# Side-chain swaps in a nanobody against a fibronectin type-III domain

The target is a fibronectin type-III domain-containing protein from Eurotatoria.

Target sequence: MKILDTPEGPLGISEIKPDSCVLTWKPPKNDGGSPISNYIIEKFDTKKGDWQKVSSFCRVPFYEVTGLNEGSEYKFRVSAENIYGQSTPLECEKPIIAKHPFSMFN

Starting nanobody, the binder (numbered sequentially along the chain): QVQLVESGGGLVQAGGSLRLSCAASRSIFKEYLIGWYRQAPGKQRELVADIISQGSPYYADSVKGRFTIARDNAKNTAYLQMNSLKPEDTAVYYCNALSYIGKILRLWGQGTQVTVSS

Predicted starting complex, target first:
Amino acid sequence: MKILDTPEGPLGISEIKPDSCVLTWKPPKNDGGSPISNYIIEKFDTKKGDWQKVSSFCRVPFYEVTGLNEGSEYKFRVSAENIYGQSTPLECEKPIIAKHPFSMFN
Amino acid sequence: QVQLVESGGGLVQAGGSLRLSCAASRSIFKEYLIGWYRQAPGKQRELVADIISQGSPYYADSVKGRFTIARDNAKNTAYLQMNSLKPEDTAVYYCNALSYIGKILRLWGQGTQVTVSS
């Protein structure tokens, strides 16, 4: 039994808005002998302290996260999953703040 | 713009088989998640099956073991083989392509009617 590799980084975060953002990554280099079934997406509100599942069924190496709270700071991580289990997660390098992209002050 | 055209729908008796085709106007399949959705009257559109180049095919529980999704990149065509059809499989079936490399783009076909009689 071989362990599925972590998704390839970096975990990109783009199109940051007050209530959403887009995550992108690359598939793992090694699937451990069974094709990838899905990705698992989790978010972490840095003031609340717990990882929360955003999706446990993502079929592609990108995801639009919705339902973010404006002004809140988030981290994200992505794991790959196949029939043998779940990989260790790929985390973003630094948090983002859910806000309008053209904030000129502060 | 890429166009998706479904074919292969029709009327079939319960227990029968149909093979749906989704032809793309250009070579896109290795760069897209290709899926089949269906919508019965009065119901929401639901995912039936999808296929991606670096992963296992997906099947909804209601069709596992009966339906098979496949692709032929040389012909720019995806297929849904539907065996052991049941009346509850009656719906309009839509081909869908989702680009995940570069710009995110979702494309729908026009749909093909599948009717399964008792």

Every structure and binding effect described here is a computed prediction, and none has been measured.

## CDR2 and its surroundings

The variant p.Gln54Leu + p.Gly55Ile is disfavored by the calculation relative to the starting nanobody, which remains the template, meaning the best design so far. Both positions lie in CDR2, where Gln54 grazes the target's Pro27 and Ile36, and Gly55 its Pro35 and Ile36. Hydrophobic side chains might seem suited to such neighbors, but the variant cannot be placed reliably on the target. Glycine permits backbone angles that isoleucine resists, so the loop may be strained, although either swap could be responsible.

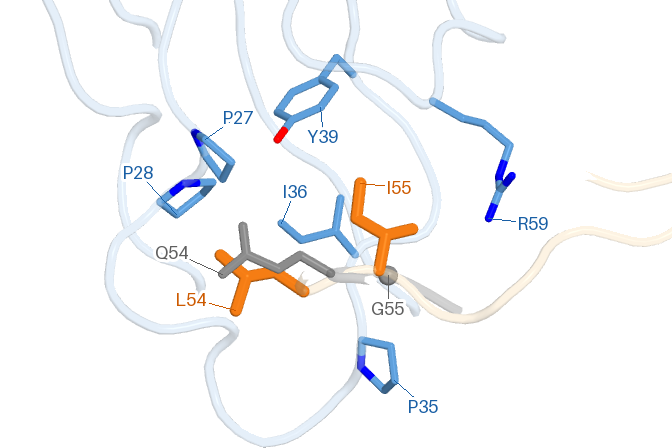
Close-up of p.Gln54Leu + p.Gly55Ile near target Pro27, Pro35 and Ile36, with old side chains in gray, new ones in orange and target residues in blue. These views use one predicted model apiece and draw its polar contacts as dashes; the description keeps to bonds found in a majority of the models.

The calculation disfavors p.Leu33Ile + p.Ser56Trp. In the template, Leu33 of CDR1 rests against the target's Arg59 and Val60, while Ser56 of CDR2 makes backbone hydrogen bonds to target Ile36 and Arg59. The variant yields no trustworthy binding geometry. Branching closer to the backbone could spoil the fit at 33, or the large indole could crowd the hydrogen bonds at 56.

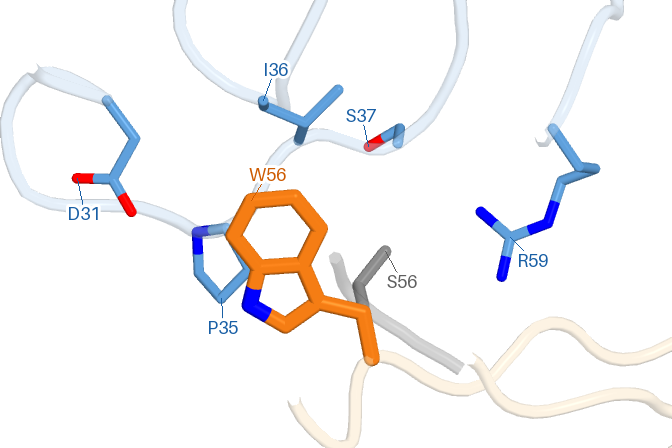
The p.Ser56Trp swap, with the variant laid onto the template's pose, near target Pro35, Ile36 and Arg59.

The pair p.Ser53Ala + p.Leu105Tyr is favored by the calculation and becomes the template. Neither position 53 in CDR2 nor 105 in CDR3 touches the target consistently, before or after. The neighboring binder residue Ile104, however, gains a contact with target Val22. This suggests an indirect effect on how the loops sit, which cannot be assigned to either swap alone.

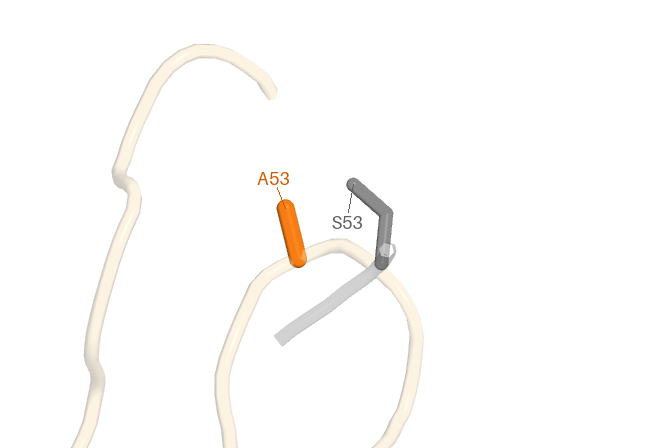
Close-up of p.Ser53Ala, with no target residue near enough to be drawn.

On its own, p.Ile52Ser is also favored, and it joins the template. By this stage Ile52 in CDR2 only brushes the target's Arg59, and serine does the same. The difference appears at binder Ser56, which gains a hydrogen bond to the backbone of target Ile36. Removing a bulky, little-used hydrophobic group may let CDR2 settle into a better position for that bond.

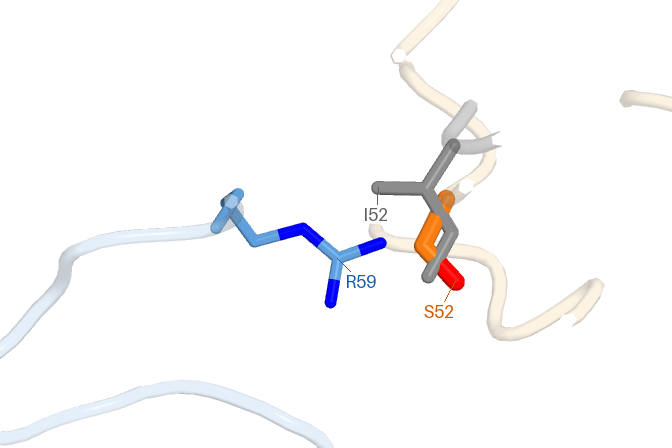
Close-up of p.Ile52Ser beside target Arg59.

## CDR3 and the strands around target Phe62

The variant p.Gly102Ser + p.Ile104Leu is strongly disfavored by the calculation. In CDR3, Gly102 lightly touches target Glu15, and Ile104 lies across the strand residues Val22, Phe62 and Glu64. Ser102 loses the light contact, and Leu104 keeps Phe62 and Glu64 but leaves Val22. Binder Tyr100 gains a hydrogen bond to target Ser14, while binder Ser56 loses its bond to the Ile36 backbone. Leucine and isoleucine are isomers, so shape may matter here, though losing a flexible glycine could also contribute.

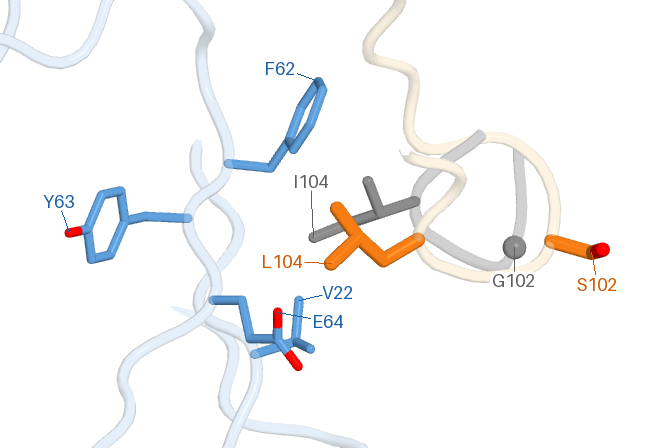
Close-up of p.Gly102Ser + p.Ile104Leu with target Val22, Phe62, Tyr63 and Glu64.

The calculation strongly disfavors p.Ile51Trp + p.Tyr100Val as well. Ile51 of CDR2 has only marginal contact with target Arg59, whereas Tyr100 of CDR3 lies against target Thr24 and Phe62. No dependable pose emerges after the swaps. Valine would cover much less of this strand surface than an aromatic ring, and tryptophan could disturb the base of CDR2.

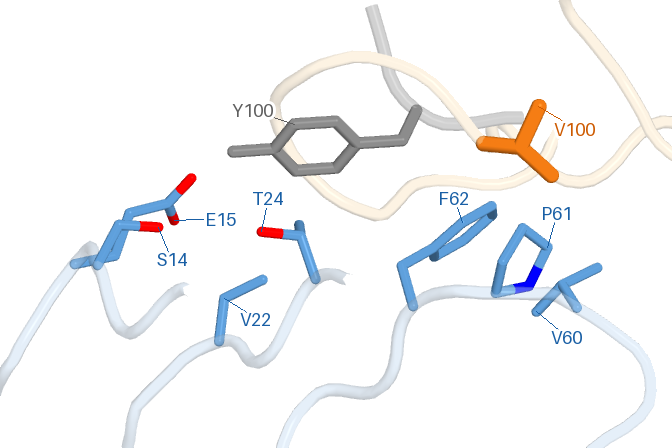
The p.Tyr100Val swap, with the variant laid onto the template's pose, near target Val22, Thr24 and Phe62.

Combining p.Ser56Tyr + p.Tyr100Glu gives a variant that is heavily disfavored. It alters both Ser56, hydrogen-bonded to target Ile36 and Arg59, and Tyr100, seated against target Thr24 and Phe62, and its placement becomes uncertain. A carboxylate is probably a poor substitute for a ring beside phenylalanine. Position 56 also receives a large aromatic group, as in the earlier tryptophan variant, so both ends of the interface may suffer.

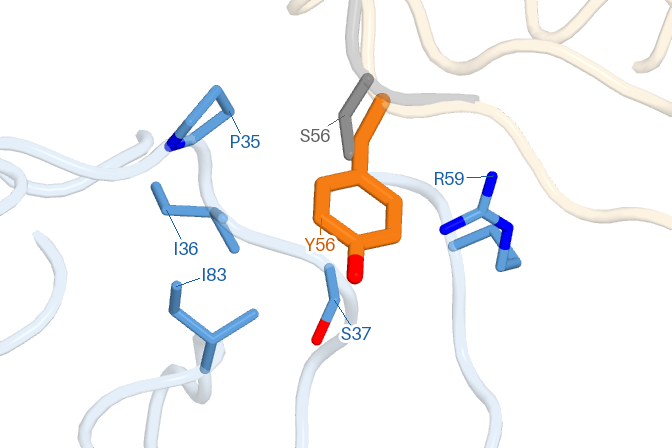
Close-up of p.Ser56Tyr near target Pro35, Ile36, Ser37 and Arg59.

The variant p.Ser99Asp + p.Tyr100Phe is disfavored by a wide margin. Position 99 in CDR3 just skims target Phe62 as either serine or aspartate. Phe100 keeps the tyrosine's contacts with target Thr24 and Phe62 and adds Val22, so the contacts do not explain the drop. The new charge at 99 or the missing hydroxyl at 100 could be the cost.

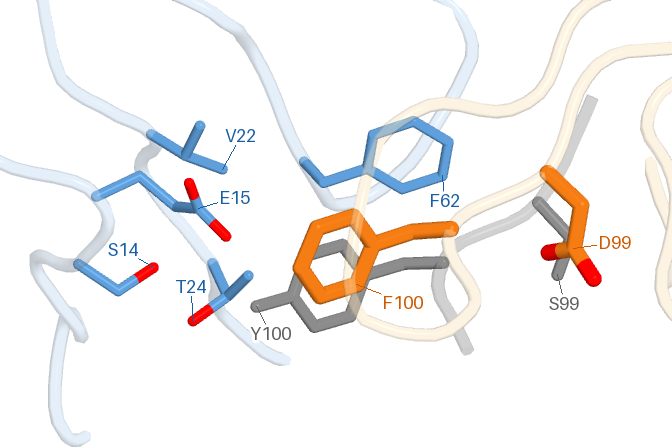
Close-up of p.Ser99Asp + p.Tyr100Phe with target Val22, Thr24 and Phe62.

## The target's Arg59 loop and the flanks of CDR3

The single swap p.Ser56Arg is disfavored by the calculation. Arginine preserves the hydrogen bonds to the target's Ile36 backbone and Arg59, and it adds contact with target Pro35. Binder Tyr58, however, no longer rests against Arg59. A long, positive side chain near the target's own arginine may cost more than the added contact returns. Together with the tryptophan and tyrosine variants, this suggests that position 56 is best kept small.

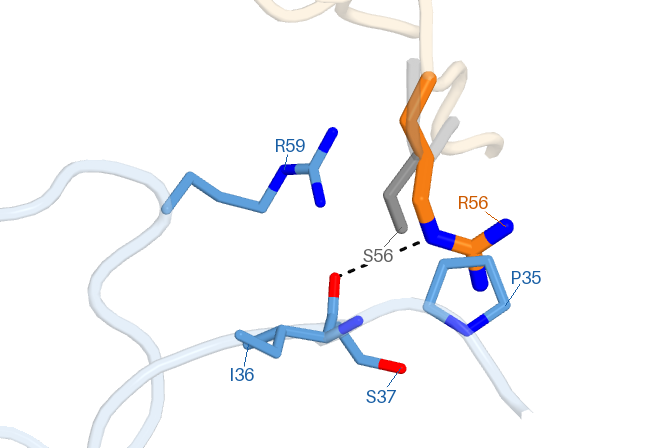
Close-up of p.Ser56Arg with target Pro35, Ile36, Ser37 and Arg59.

With p.Leu33Phe + p.Ser99Asn, the result is strongly disfavored. Leu33 reaches both Arg59 and Val60 of the target, while Phe33 retains only Val60. Asn99 grazes target Phe62 much as serine does, and binder Ser56 loses its hydrogen bond to the Ile36 backbone. The rigid ring may fit this loop less well than leucine and shift CDR2, but an effect of the asparagine cannot be excluded.

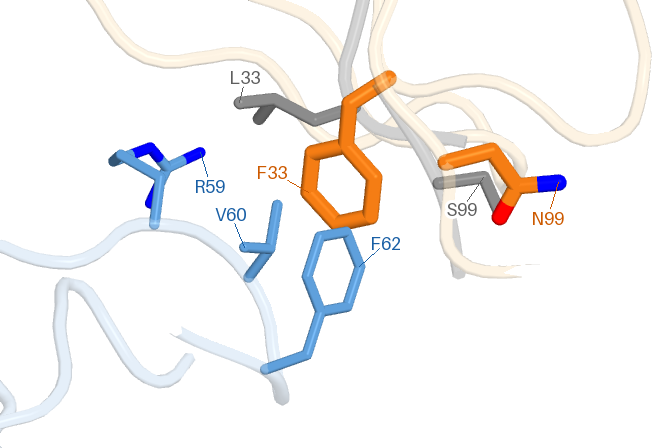
Close-up of p.Leu33Phe + p.Ser99Asn with target Arg59, Val60 and Phe62.

The calculation strongly disfavors p.Lys103Met. Lys103 in CDR3 makes only glancing contact with target Glu15, yet with methionine the complex has no reliable pose. Methionine has a similar length but no charge, which suggests that lysine helps through attraction to the acidic residue or by keeping the loop well solvated. A slight contact does not make a residue expendable.

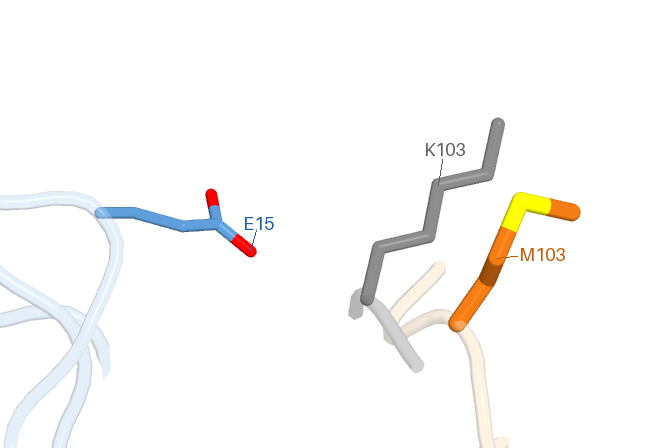
The p.Lys103Met swap, with the variant laid onto the template's pose, near target Glu15.

The variant p.Tyr58Phe + p.Ser99Tyr is favored by the calculation, and both swaps enter the template. Tyr58 in CDR2 leans on the target's Phe57 and Arg59, whereas Phe58 merely brushes Arg59. Tyr99 stays at the margin of target Phe62, like the serine it replaces. These contacts offer no explanation for the gain. The ring at 99 might support the shape of CDR3, but neither swap is tested alone.

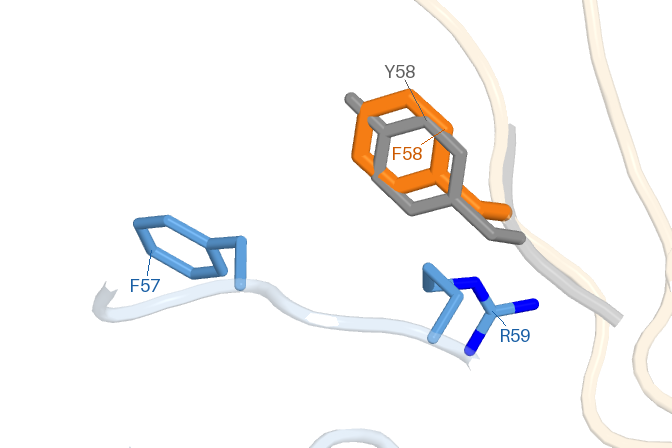
Close-up of p.Tyr58Phe beside target Phe57 and Arg59.

Against this new template, p.Tyr99Ile + p.Ile104Pro is strongly disfavored. Ile99 keeps the faint contact with target Phe62. Pro104 still meets target Val22 and Phe62 but does not reach Glu64, and binder Tyr100 picks up Val22. Proline restricts the backbone and removes an amide hydrogen, so it may reshape CDR3. Losing the ring at 99 could matter too.

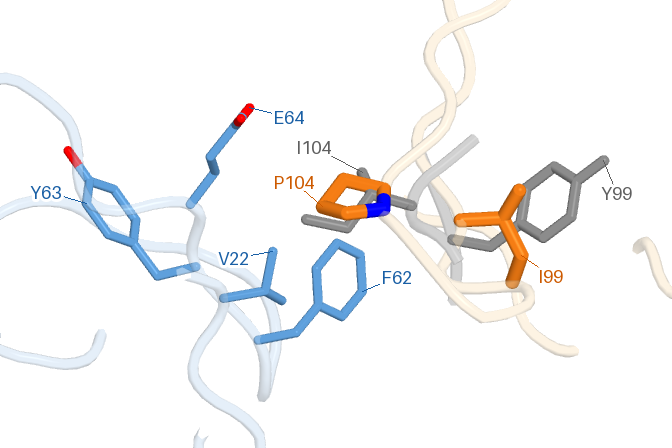
Close-up of p.Tyr99Ile + p.Ile104Pro with target Val22, Phe62, Tyr63 and Glu64.

The calculation disfavors p.Ile51Ala + p.Phe58Gln. In CDR2, Ala51 gives up isoleucine's light touch on target Arg59, while Gln58 lies more fully against that arginine than phenylalanine does. Binder Gln54 gains contact with target Pro27, and Ser56 trades its hydrogen bond to Ile36 for one made between the two backbones. In CDR3, Leu98 loses target Val60. The nanobody seems to shift, perhaps because alanine gives CDR2 less support, and closer contact with Arg59 does not compensate.

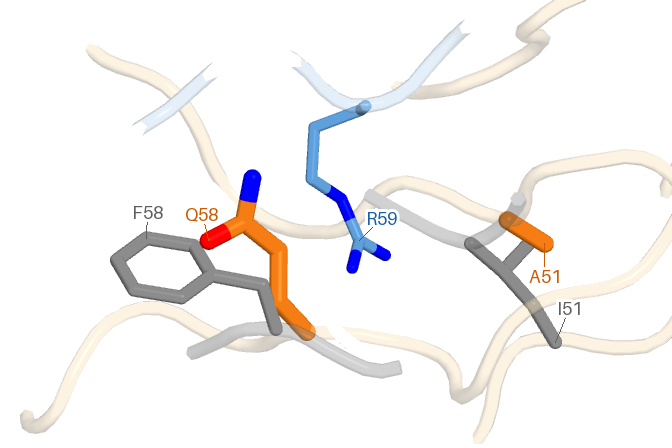
Close-up of p.Ile51Ala + p.Phe58Gln beside target Arg59.

## Aromatic and charged side chains at the interface

Made alone, p.Tyr99Lys is strongly disfavored by the calculation. Both side chains only skim target Phe62. The variant even gains contacts: binder Asp50 presses against target Arg59, and binder Tyr100 meets target Val22 and hydrogen-bonds to Ser14. The contacts therefore do not account for the loss. This swap does isolate position 99, where tyrosine is clearly preferred to lysine, possibly because the ring steadies CDR3.

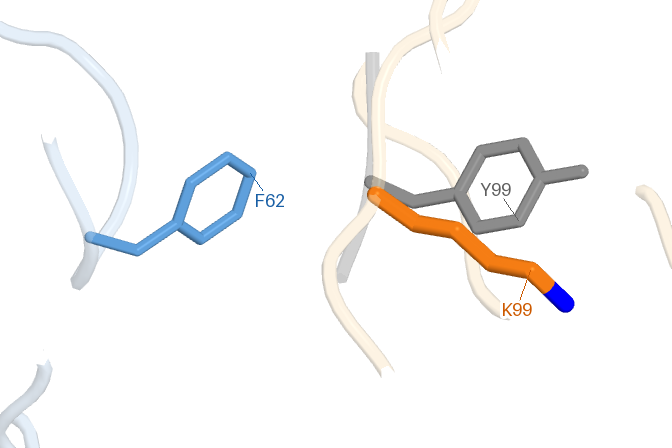
Close-up of p.Tyr99Lys near target Phe62.

The pair p.Pro57Glu + p.Tyr100Arg is disfavored. Position 57 in CDR2 grazes target Arg59 as either residue, and glutamate forms no salt bridge with it. Arg100 keeps the contacts with target Thr24 and Phe62, plausibly through its long chain and flat guanidinium group, and binder Ser56 gains a hydrogen bond to Arg59. The contacts leave the decline unexplained, though trading a proline and a ring for flexible, charged residues could loosen both loops.

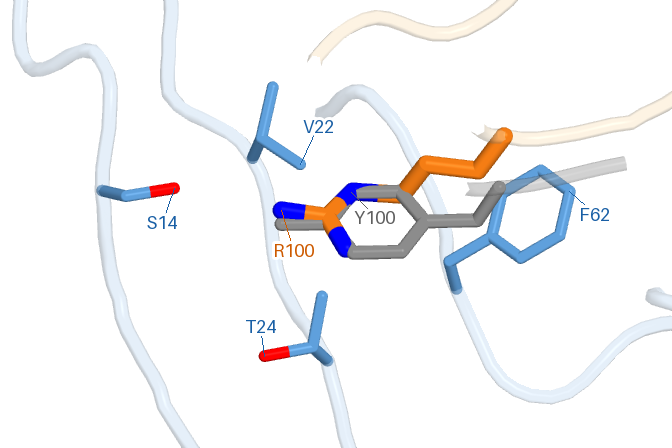
Close-up of p.Tyr100Arg with target Ser14, Val22, Thr24 and Phe62.

The calculation strongly disfavors p.Asp50Tyr. Asp50 in CDR2 forms a salt bridge with target Arg59, and with tyrosine there the nanobody finds no convincing placement. An aromatic ring can stack against arginine, but it cannot supply the opposite charge and needs more room. The result points to this salt bridge as an anchor of the modelled interface.

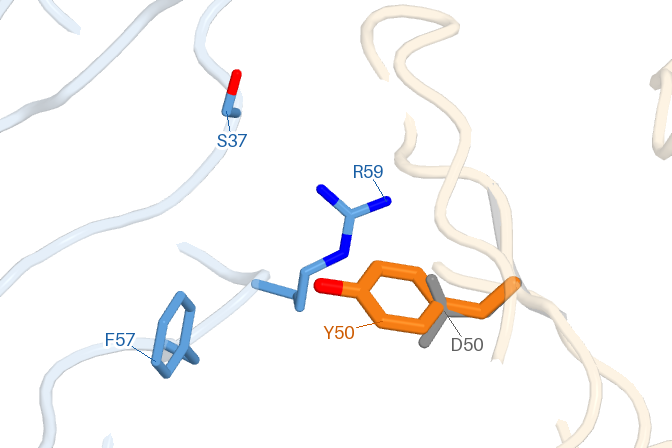
The p.Asp50Tyr swap, with the variant laid onto the template's pose, near target Ser37, Phe57 and Arg59.

The swap p.Ile104Met is disfavored by the calculation. Methionine keeps the target's Phe62 and Glu64 but exchanges Val22 for Tyr63, while binder Tyr100 takes up contact with Val22. The leucine, proline and methionine variants each lose part of isoleucine's footprint. Its compact, branched shape thus appears well suited to spanning these strands.

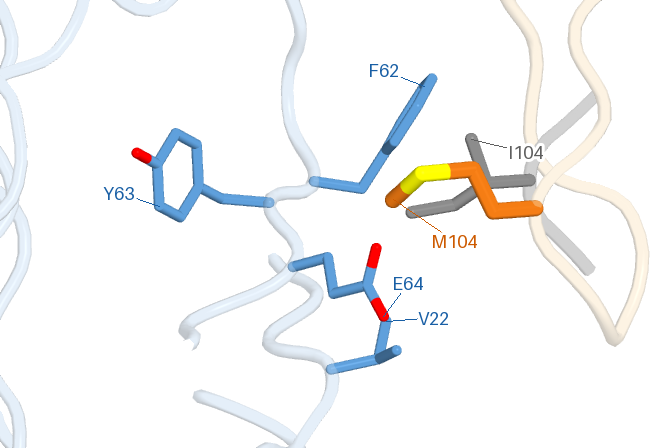
Close-up of p.Ile104Met with target Val22, Phe62, Tyr63 and Glu64.

## The interface as a whole

The best design carries p.Ile52Ser + p.Ser53Ala + p.Tyr58Phe + p.Ser99Tyr + p.Leu105Tyr. The calculation strongly favors it over the starting nanobody, with moderate confidence in the predicted interface.

Final sequence: QVQLVESGGGLVQAGGSLRLSCAASRSIFKEYLIGWYRQAPGKQRELVADISAQGSPFYADSVKGRFTIARDNAKNTAYLQMNSLKPEDTAVYYCNALYYIGKIYRLWGQGTQVTVSS

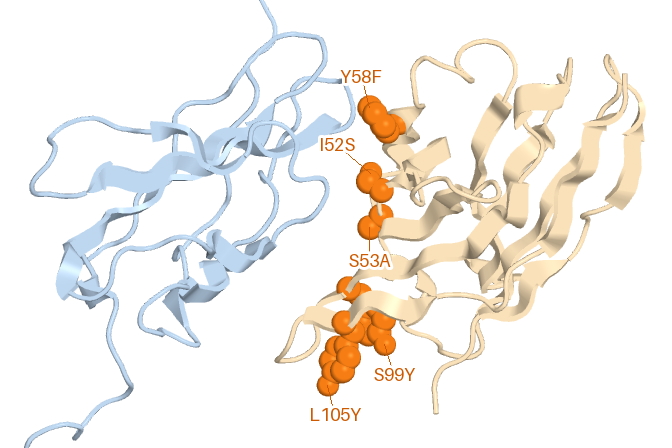
The whole final complex, with the target in pale blue, the binder in pale orange and side chains that differ from the start as orange spheres.

On the target's loops, the predictions favor an acidic binder residue at 50 to pair with Arg59, and leucine at 33 against Arg59 and Val60. They also favor a small serine at 56, hydrogen-bonded to Ile36 and Arg59, with another serine nearby at 52. On the strands, they favor hydrophobic cover around target Phe62: binder Leu98 also reaching Val60, Tyr100 reaching Thr24, and Ile104 spanning Val22 to Glu64. The evidence for Tyr100 comes only from paired swaps, and Leu98 is never varied.

At the margins, the predictions prefer lysine to methionine at binder position 103, near target Glu15, and tyrosine to lysine at 99. They argue against bulk at 56, removing the charge at 50 or 103, and reshaping the side chain at 104. Extra contacts alone are a poor guide, since several disfavored variants gain them. The favored swaps all leave the main contact residues in place and adjust the positions around them.